The target is pyridoxamine 5'-phosphate oxidase from Streptomyces, with this sequence: MSRATAELPAATRAFLTSPRTAAFTTLRPDGTPHVTPVRFSFDADTGLVRVTTRAGARKAWNVVAGGSAARVALCQADGFRWVTLEGRAAVTDDPARLAEAVRRYTNRYRAAPPAPPDLVVIEIAVDRVLSLNL

The starting design, a 94-residue minibinder, has this sequence: MYTNEQIKRAVRKAVREHQREHRPHAPVEAWIKAAGGDEETAREALVEDDGKTILLDDPDAEFDGADEDLEVTVMWADSDGEYQEATYEIGPDD

Predicted structure:
Amino acid sequence: MSRATAELPAATRAFLTSPRTAAFTTLRPDGTPHVTPVRFSFDADTGLVRVTTRAGARKAWNVVAGGSAARVALCQADGFRWVTLEGRAAVTDDPARLAEAVRRYTNRYRAAPPAPPDLVVIEIAVDRVLSLNL
Amino acid sequence: MYTNEQIKRAVRKAVREHQREHRPHAPVEAWIKAAGGDEETAREALVEDDGKTILLDDPDAEFDGADEDLEVTVMWADSDGEYQEATYEIGPDD
């Protein structure tokens, strides 16, 4: 369990359960930011964020290119309320971890994600949380 | 070269065609590239559940489609959860 997420306030946890999209930031190899909207799941017990995508997607490539501890950020906002989750990310195509990502996505959004043959999951170990107006 | 508004318009047109053909399920993601373009150059869009709100990524580089049609690939899971995609060609003036 991540120390950063183990004692999140109830309002913050409730906000993160809503089926909203988030802005996901990765760094290109040259250090410039790439920002894309994503759907995600967050497991407050483990502190893990999961983002499914295609292996060829820029966000997946940016995480792979950033090495074993690529840092990323994910911000869910609704008007003046927002939460940013920061952490280290890695990409996996492990079938069991893909299945878990699909299950959590489906629970959160009440629909299965598209799962192309080259589906991967970006797993983010959250180590810092920022928020406002919750 | 395509502006973000032209790209969003192309995605909306592709989503409308998708909805006519596959009515029960709205697409959740789209990939957009110039016809014959490399996958690495593709723009990404998330289509919200209303089928109209397009959230477009920040571009990797200038999106140089020149005068080529855009290929918009709409991706979704069908009612059985199986992966589906459909590609639509949208002209620059469409």

The site combines strand residues around the target's Val35 to Val38, a basic patch including Arg54 and Lys59, and a proline-rich loop from Ala112 to Pro117. The binder meets it with several strands and their connecting loops.

All structures and binding effects here are computed, not measured, and may be mistaken. Each variant is compared with the template, the best design so far.

## Variant 1

Q: If the template acquires W31F+A77L+Y83L, which way would binding move?

A: Far downward, the prediction says. In the template, the binder's Trp31 lies against the target's Arg54, Gly56 and Ala57, while its Ala77 and Tyr83 rest on the proline-rich loop. The variant has no reliable docking position. Flat rings suit proline surfaces, so losing Tyr83 may matter, but the three strand mutations cannot be separated.

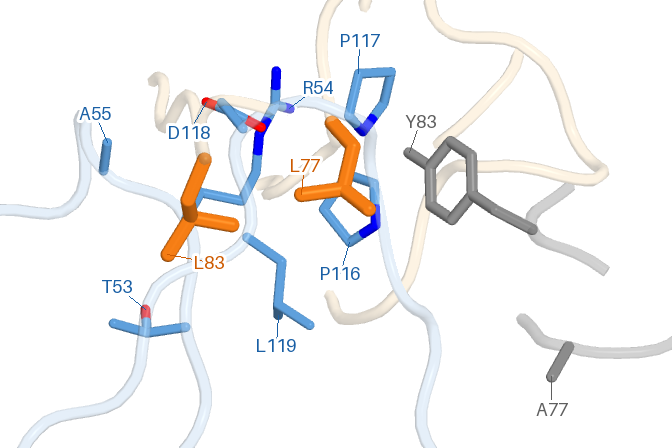
Y83L and A77L near the target's Arg54, Pro116 and Pro117, with old side chains gray, new ones orange and target residues blue. The close-ups each come from a single predicted structure, whose polar contacts are dashed; the text goes by what most predictions agree on, which may be fewer bonds.

## Variant 2

Q: Is D58L+A77M a stronger binder than the template?

A: No, it is predicted to be weaker. The binder's loop residue Asp58 makes a backbone-to-backbone hydrogen bond with the target's Val35, and its Ala77 touches the target's Ala112. Neither contact can be confirmed afterward. Leucine could make the same bond, so any harm there may come through loop shape. Methionine may also be too large at 77.

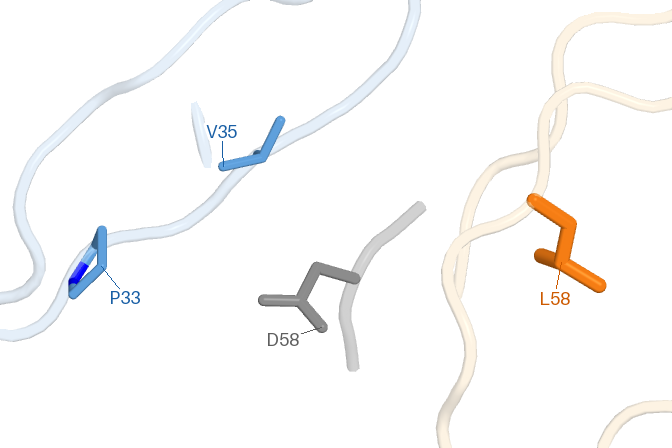
D58L beside the target's Pro33 and Val35.

## Variant 3

Q: Does P24G+E40Q+A77Y disrupt association with the target?

A: Yes, modelled association is severely disrupted. Of the binder's two loop residues, Pro24 has no lasting target contact and Glu40 only grazes the target's Arg58. Ala77 is the one seated at the interface, so a bulky tyrosine there is the likeliest suspect, although the variant's uncertain placement prevents a check.

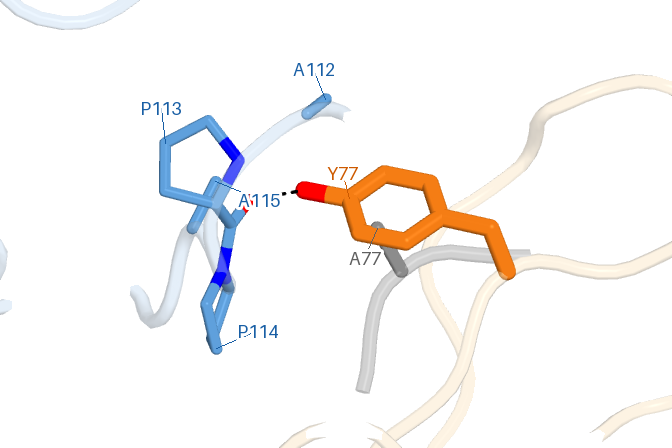
A77Y beside the target's Ala112 to Ala115.

## Variant 4

Q: Should I expect P27A+A77L to leave binding intact, or change it?

A: Expect a large change for the worse. The binder's Pro27 sits in a loop without steady target contact, and the variant settles into no clear arrangement. Leucine, methionine and tyrosine at 77 have now all appeared in poorer designs. Space beside the target's Ala112 may be tight, though none was tried alone.

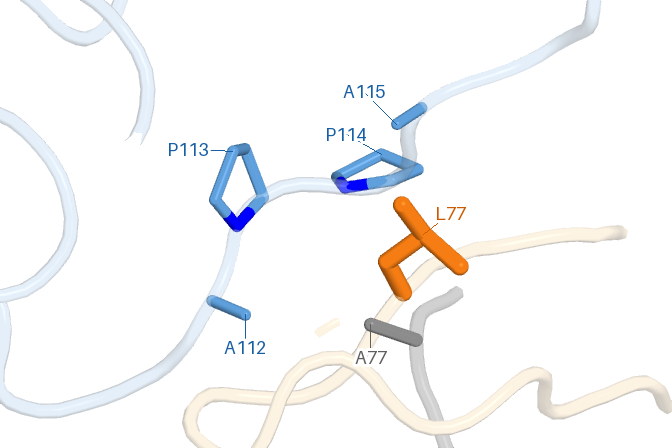
A77L beside the target's Ala112 to Ala115.

## Variant 5

Q: What does V28F+W31D+E44F do to binding?

A: It is predicted to impair binding greatly. On the binder's strands, Val28 touches the target's Pro114, Trp31 covers Arg54, and Glu44 forms a salt bridge with Lys59. No dependable complex emerges after the mutations. Phenylalanine cannot replace that charge pair, and aspartate gives up the broad surface of tryptophan; either could contribute.

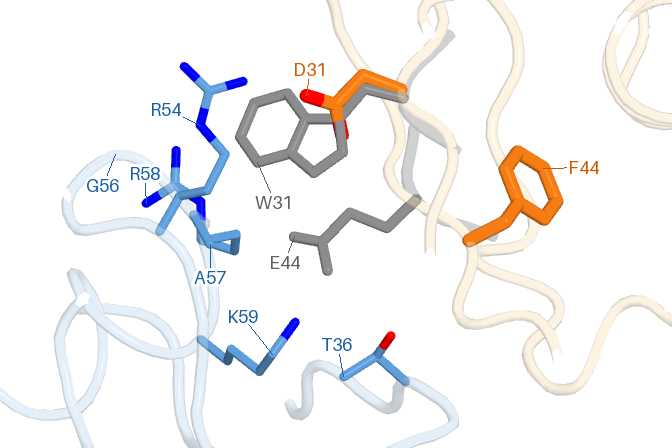
E44F and W31D near the target's Arg54, Ala57 and Lys59.

## Variant 6

Q: What is the binding consequence of W31F+L55W+Y83L?

A: Decline, and a steep one in the model. The binder's Leu55, on a strand, nestles against the target's Thr21 and Pro37, where tryptophan may not fit. The other two mutations repeat from variant 1, shrinking the side chains facing the target's Arg54 and prolines. The new contacts are unresolved, leaving the blame open.

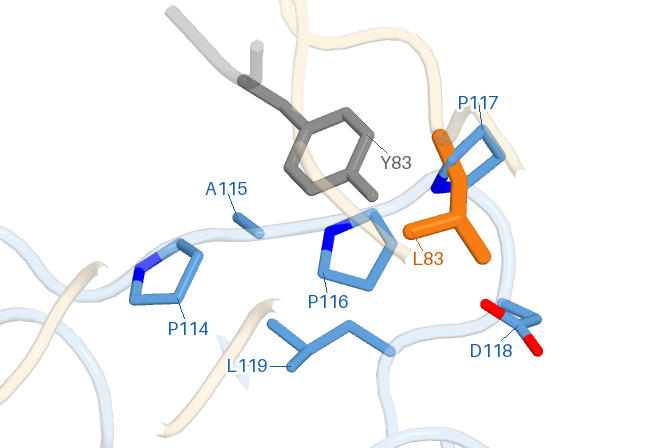
Y83L beside the target's Pro114, Pro116 and Pro117.

## Variant 7

Q: Suppose the template gains E48W+D60W. Where would binding go?

A: Sharply downward, most likely. The binder's Glu48 and Asp60 are loop residues with no consistent hold on the target, and the variant cannot be placed with confidence. The contacts do not explain this result.

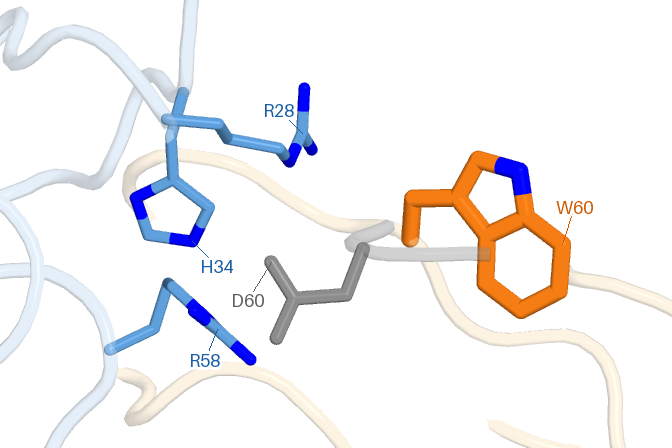
D60W near the target's Arg28, His34 and Arg58.

## Variant 8

Q: Does E48D+D60A bind more strongly than the template?

A: No, computed binding is weaker. These gentler mutations shorten one acidic binder side chain and remove the other's charge, yet the docking is again uncertain. With no steady contact to lose, the cause is unclear. Asp60 might support its loop or help attract the target's nearby arginines.

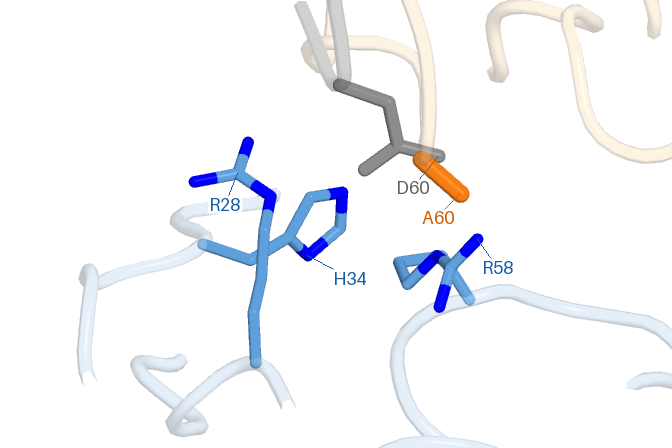
D60A near the target's Arg28, His34 and Arg58.

## Variant 9

Q: Is association with the target disrupted by L55N+D60T?

A: Yes, heavily, according to the prediction. The binder's Leu55 offers a nonpolar surface to the target's Thr21 and Pro37, which polar asparagine would match poorly. No trustworthy pose remains to show this, and the binder also loses Asp60, as in the previous two variants.

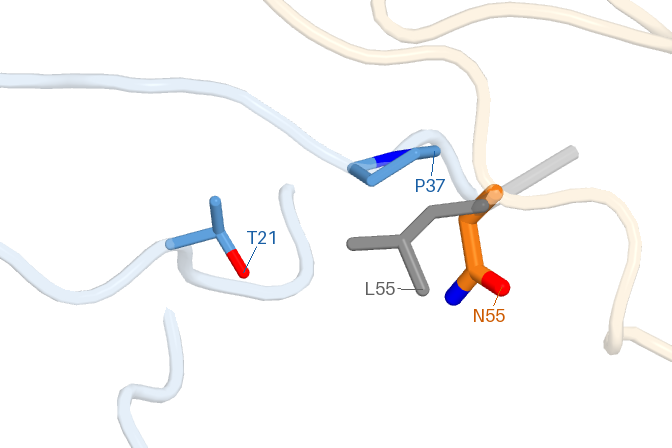
L55N beside the target's Thr21 and Pro37.

## Variant 10

Q: Would W31E+E40R leave binding as it is, or change it?

A: Change it for the better, as modelled. The binder's Trp31 lay across the target's Arg54, Gly56 and Ala57; Glu31 instead forms a salt bridge with Arg54. The binder's Arg40 only brushes the target's Gly56 and Arg58, much as Glu40 brushed Arg58.

The new charge pair is the plausible reason, though it is not isolated. Glutamate reaches farther than the aspartate in variant 5, which also carried other mutations. W31E+E40R joins the template.

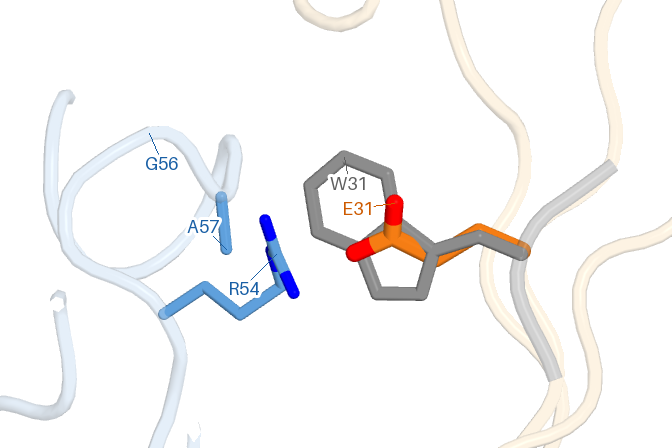
W31E beside the target's Arg54, Gly56 and Ala57.

## Variant 11

Q: How does R40K+L46Y+E85V affect binding?

A: It badly impairs predicted binding. In the updated template, the binder's strand residue Glu85 also pairs with the target's Arg54, which valine cannot do. The binder's Leu46 fits against the target's Thr21, Pro37 and Val38, where tyrosine may be too bulky. Lysine keeps the charge at 40. With the variant's position undefined, these remain inferences.

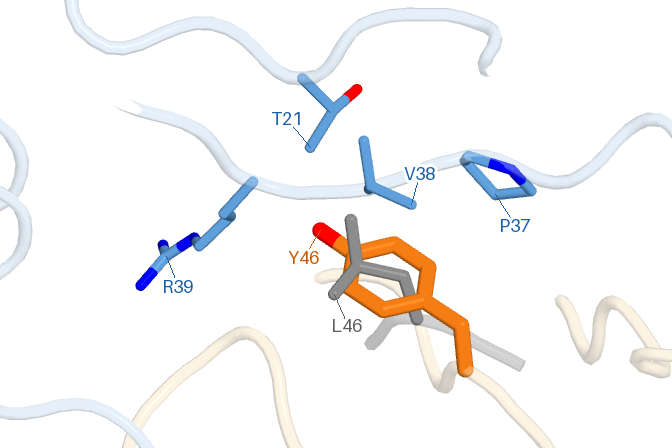
L46Y beside the target's Thr21, Pro37, Val38 and Arg39.

## Variant 12

Q: What verdict describes the effect of E31D+E85R on binding?

A: Decline, predicted to be large. Both binder glutamates form salt bridges with the target's Arg54, and the variant finds no convincing fit. Aspartate may fall short from position 31, while arginine at 85 would bring positive charge against positive charge. Either could undermine this patch.

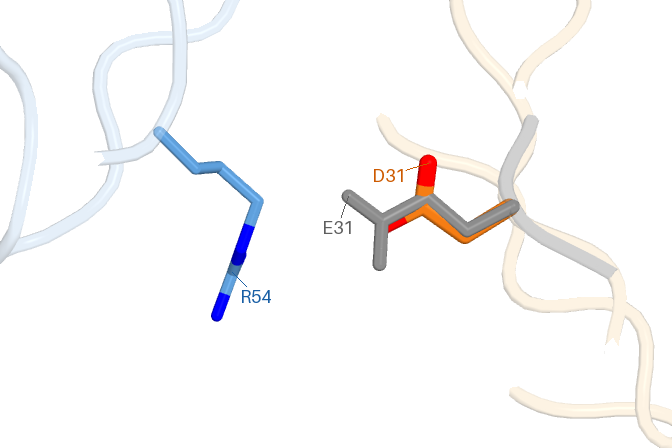
E31D beside the target's Arg54.

## Variant 13

Q: With E44I+Y83I added to the template, which direction would binding take?

A: Most likely a long way down. The binder's Glu44 pairs with the target's Lys59 and hydrogen bonds to the backbone of Arg58. Its Tyr83 hydrogen bonds to the target's Arg54 and lies along Pro114, Ala115 and Pro116. Isoleucine has neither polar group nor ring, which may explain why no stable placement is found.

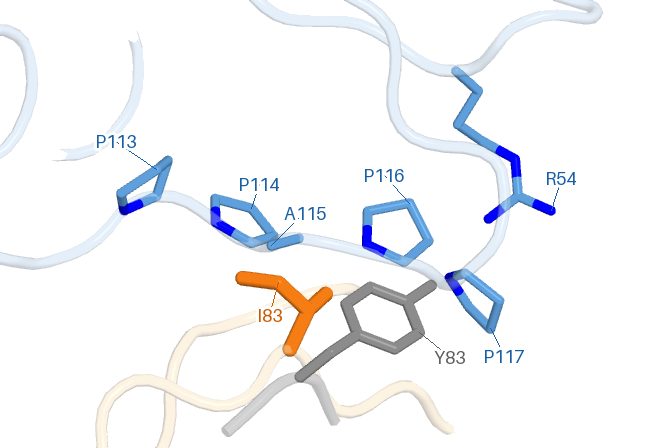
Y83I near the target's Arg54 and Pro113 to Pro117.

## Variant 14

Q: Is L46F+E48R+D58A a tighter binder than the template?

A: No, it is computed to be much weaker, with no well-defined complex. The binder's Leu46 again gives way to a ring, possibly crowding the target's Pro37 and Val38. Its Glu48, lightly touching the target's Thr21, reverses charge. Its Asp58, bonded to and resting on the target's Val35, is trimmed. Any of these could be responsible.

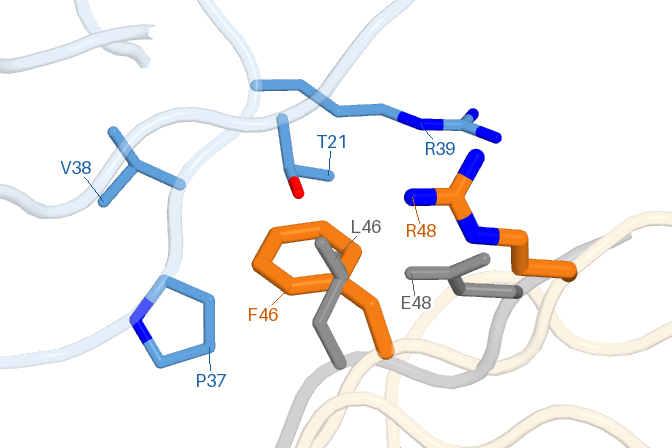
L46F and E48R near the target's Thr21, Pro37 and Arg39.

## Variant 15

Q: Does P27F+P59G disturb the binder's association with the target?

A: No, association is predicted to be promoted. The binder's Pro27 had no steady contact, but Phe27 lies against the target's Arg39, and aromatic rings pair well with arginine. In another binder loop, Pro59 had a backbone hydrogen bond to the target's Arg28, whereas Gly59 only skims Arg28 and His34. The binder's Val28 also leaves the target's Pro114.

The new ring contact may outweigh these losses, or glycine may relax its loop. Both mutations enter the template.

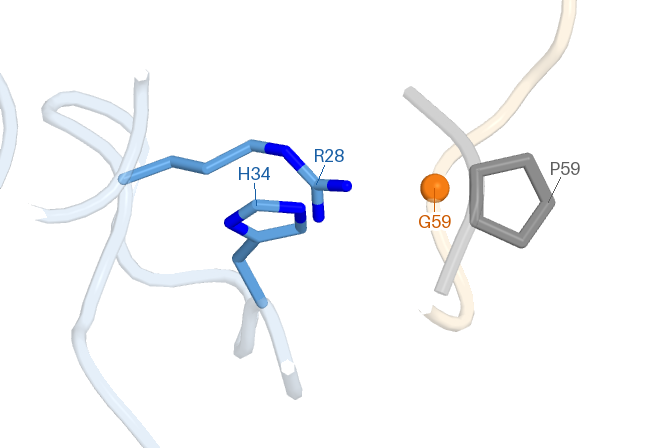
P59G near the target's Arg28 and His34.

## Variant 16

Q: Should I expect E17R+H25D+S79A to preserve binding, or alter it?

A: Alter it for the better, by the prediction. Binder position 17 lies in a helix, and 25 and 79 lie in loops. None holds a steady target contact before or after, so contacts do not explain the gain. All three mutations are kept.

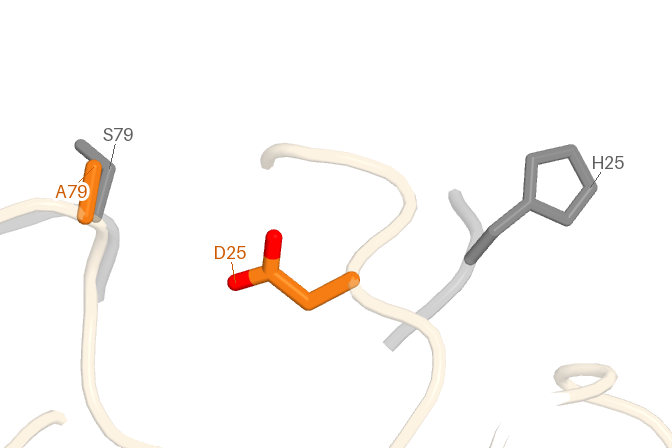
H25D and S79A, with no target residue close enough to be drawn.

## The resulting design

Variant 16 is the best overall, carrying E17R+H25D+P27F+W31E+E40R+P59G+S79A. It is predicted to bind far better than the starting design, with a confidently modelled interface.

Its sequence is: MYTNEQIKRAVRKAVRRHQREHRPDAFVEAEIKAAGGDERTAREALVEDDGKTILLDDGDAEFDGADEDLEVTVMWADADGEYQEATYEIGPDD

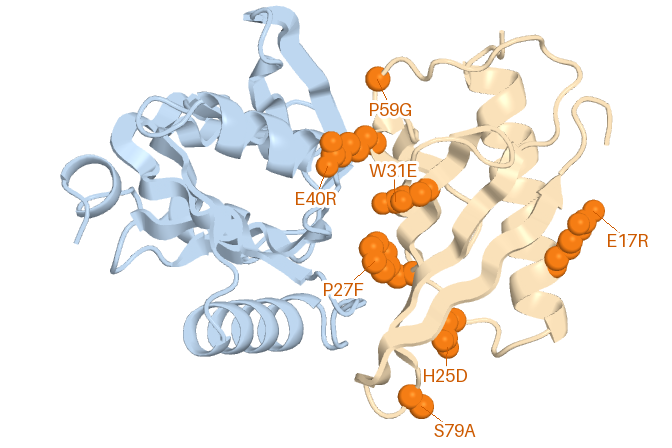
The whole final complex, with the target pale blue, the binder pale orange and side chains that differ from the start as orange spheres.

## What this target wants

The predictions favor acidic side chains facing the target's positive charges: binder Glu31 at Arg54, Glu44 at Lys59 and Asp49 at Arg39. They also favor rings on flat partners, with binder Phe27 on Arg39 and Tyr83 along Pro114 to Pro117. The binder's Glu29 rests on the target's Pro114, and its Arg40 now meets Trp61.

Medium-sized nonpolar residues, the binder's Leu46 and Leu55, suit the target's Thr21 and Pro37, while a small Ala77 suits Ala112. Polar loop residues complete the modelled interface: binder Glu48 hydrogen bonds to Thr21, Asp57 to His34, and Asp58 to the backbone of Val35.

The predictions disfavor bulk at binder position 77, rings at 46 or 55, aliphatic replacements for Tyr83, and loss of the acids at 44, 58, 60 or 85. Every variant combines mutations, so each preference for a single position remains an inference.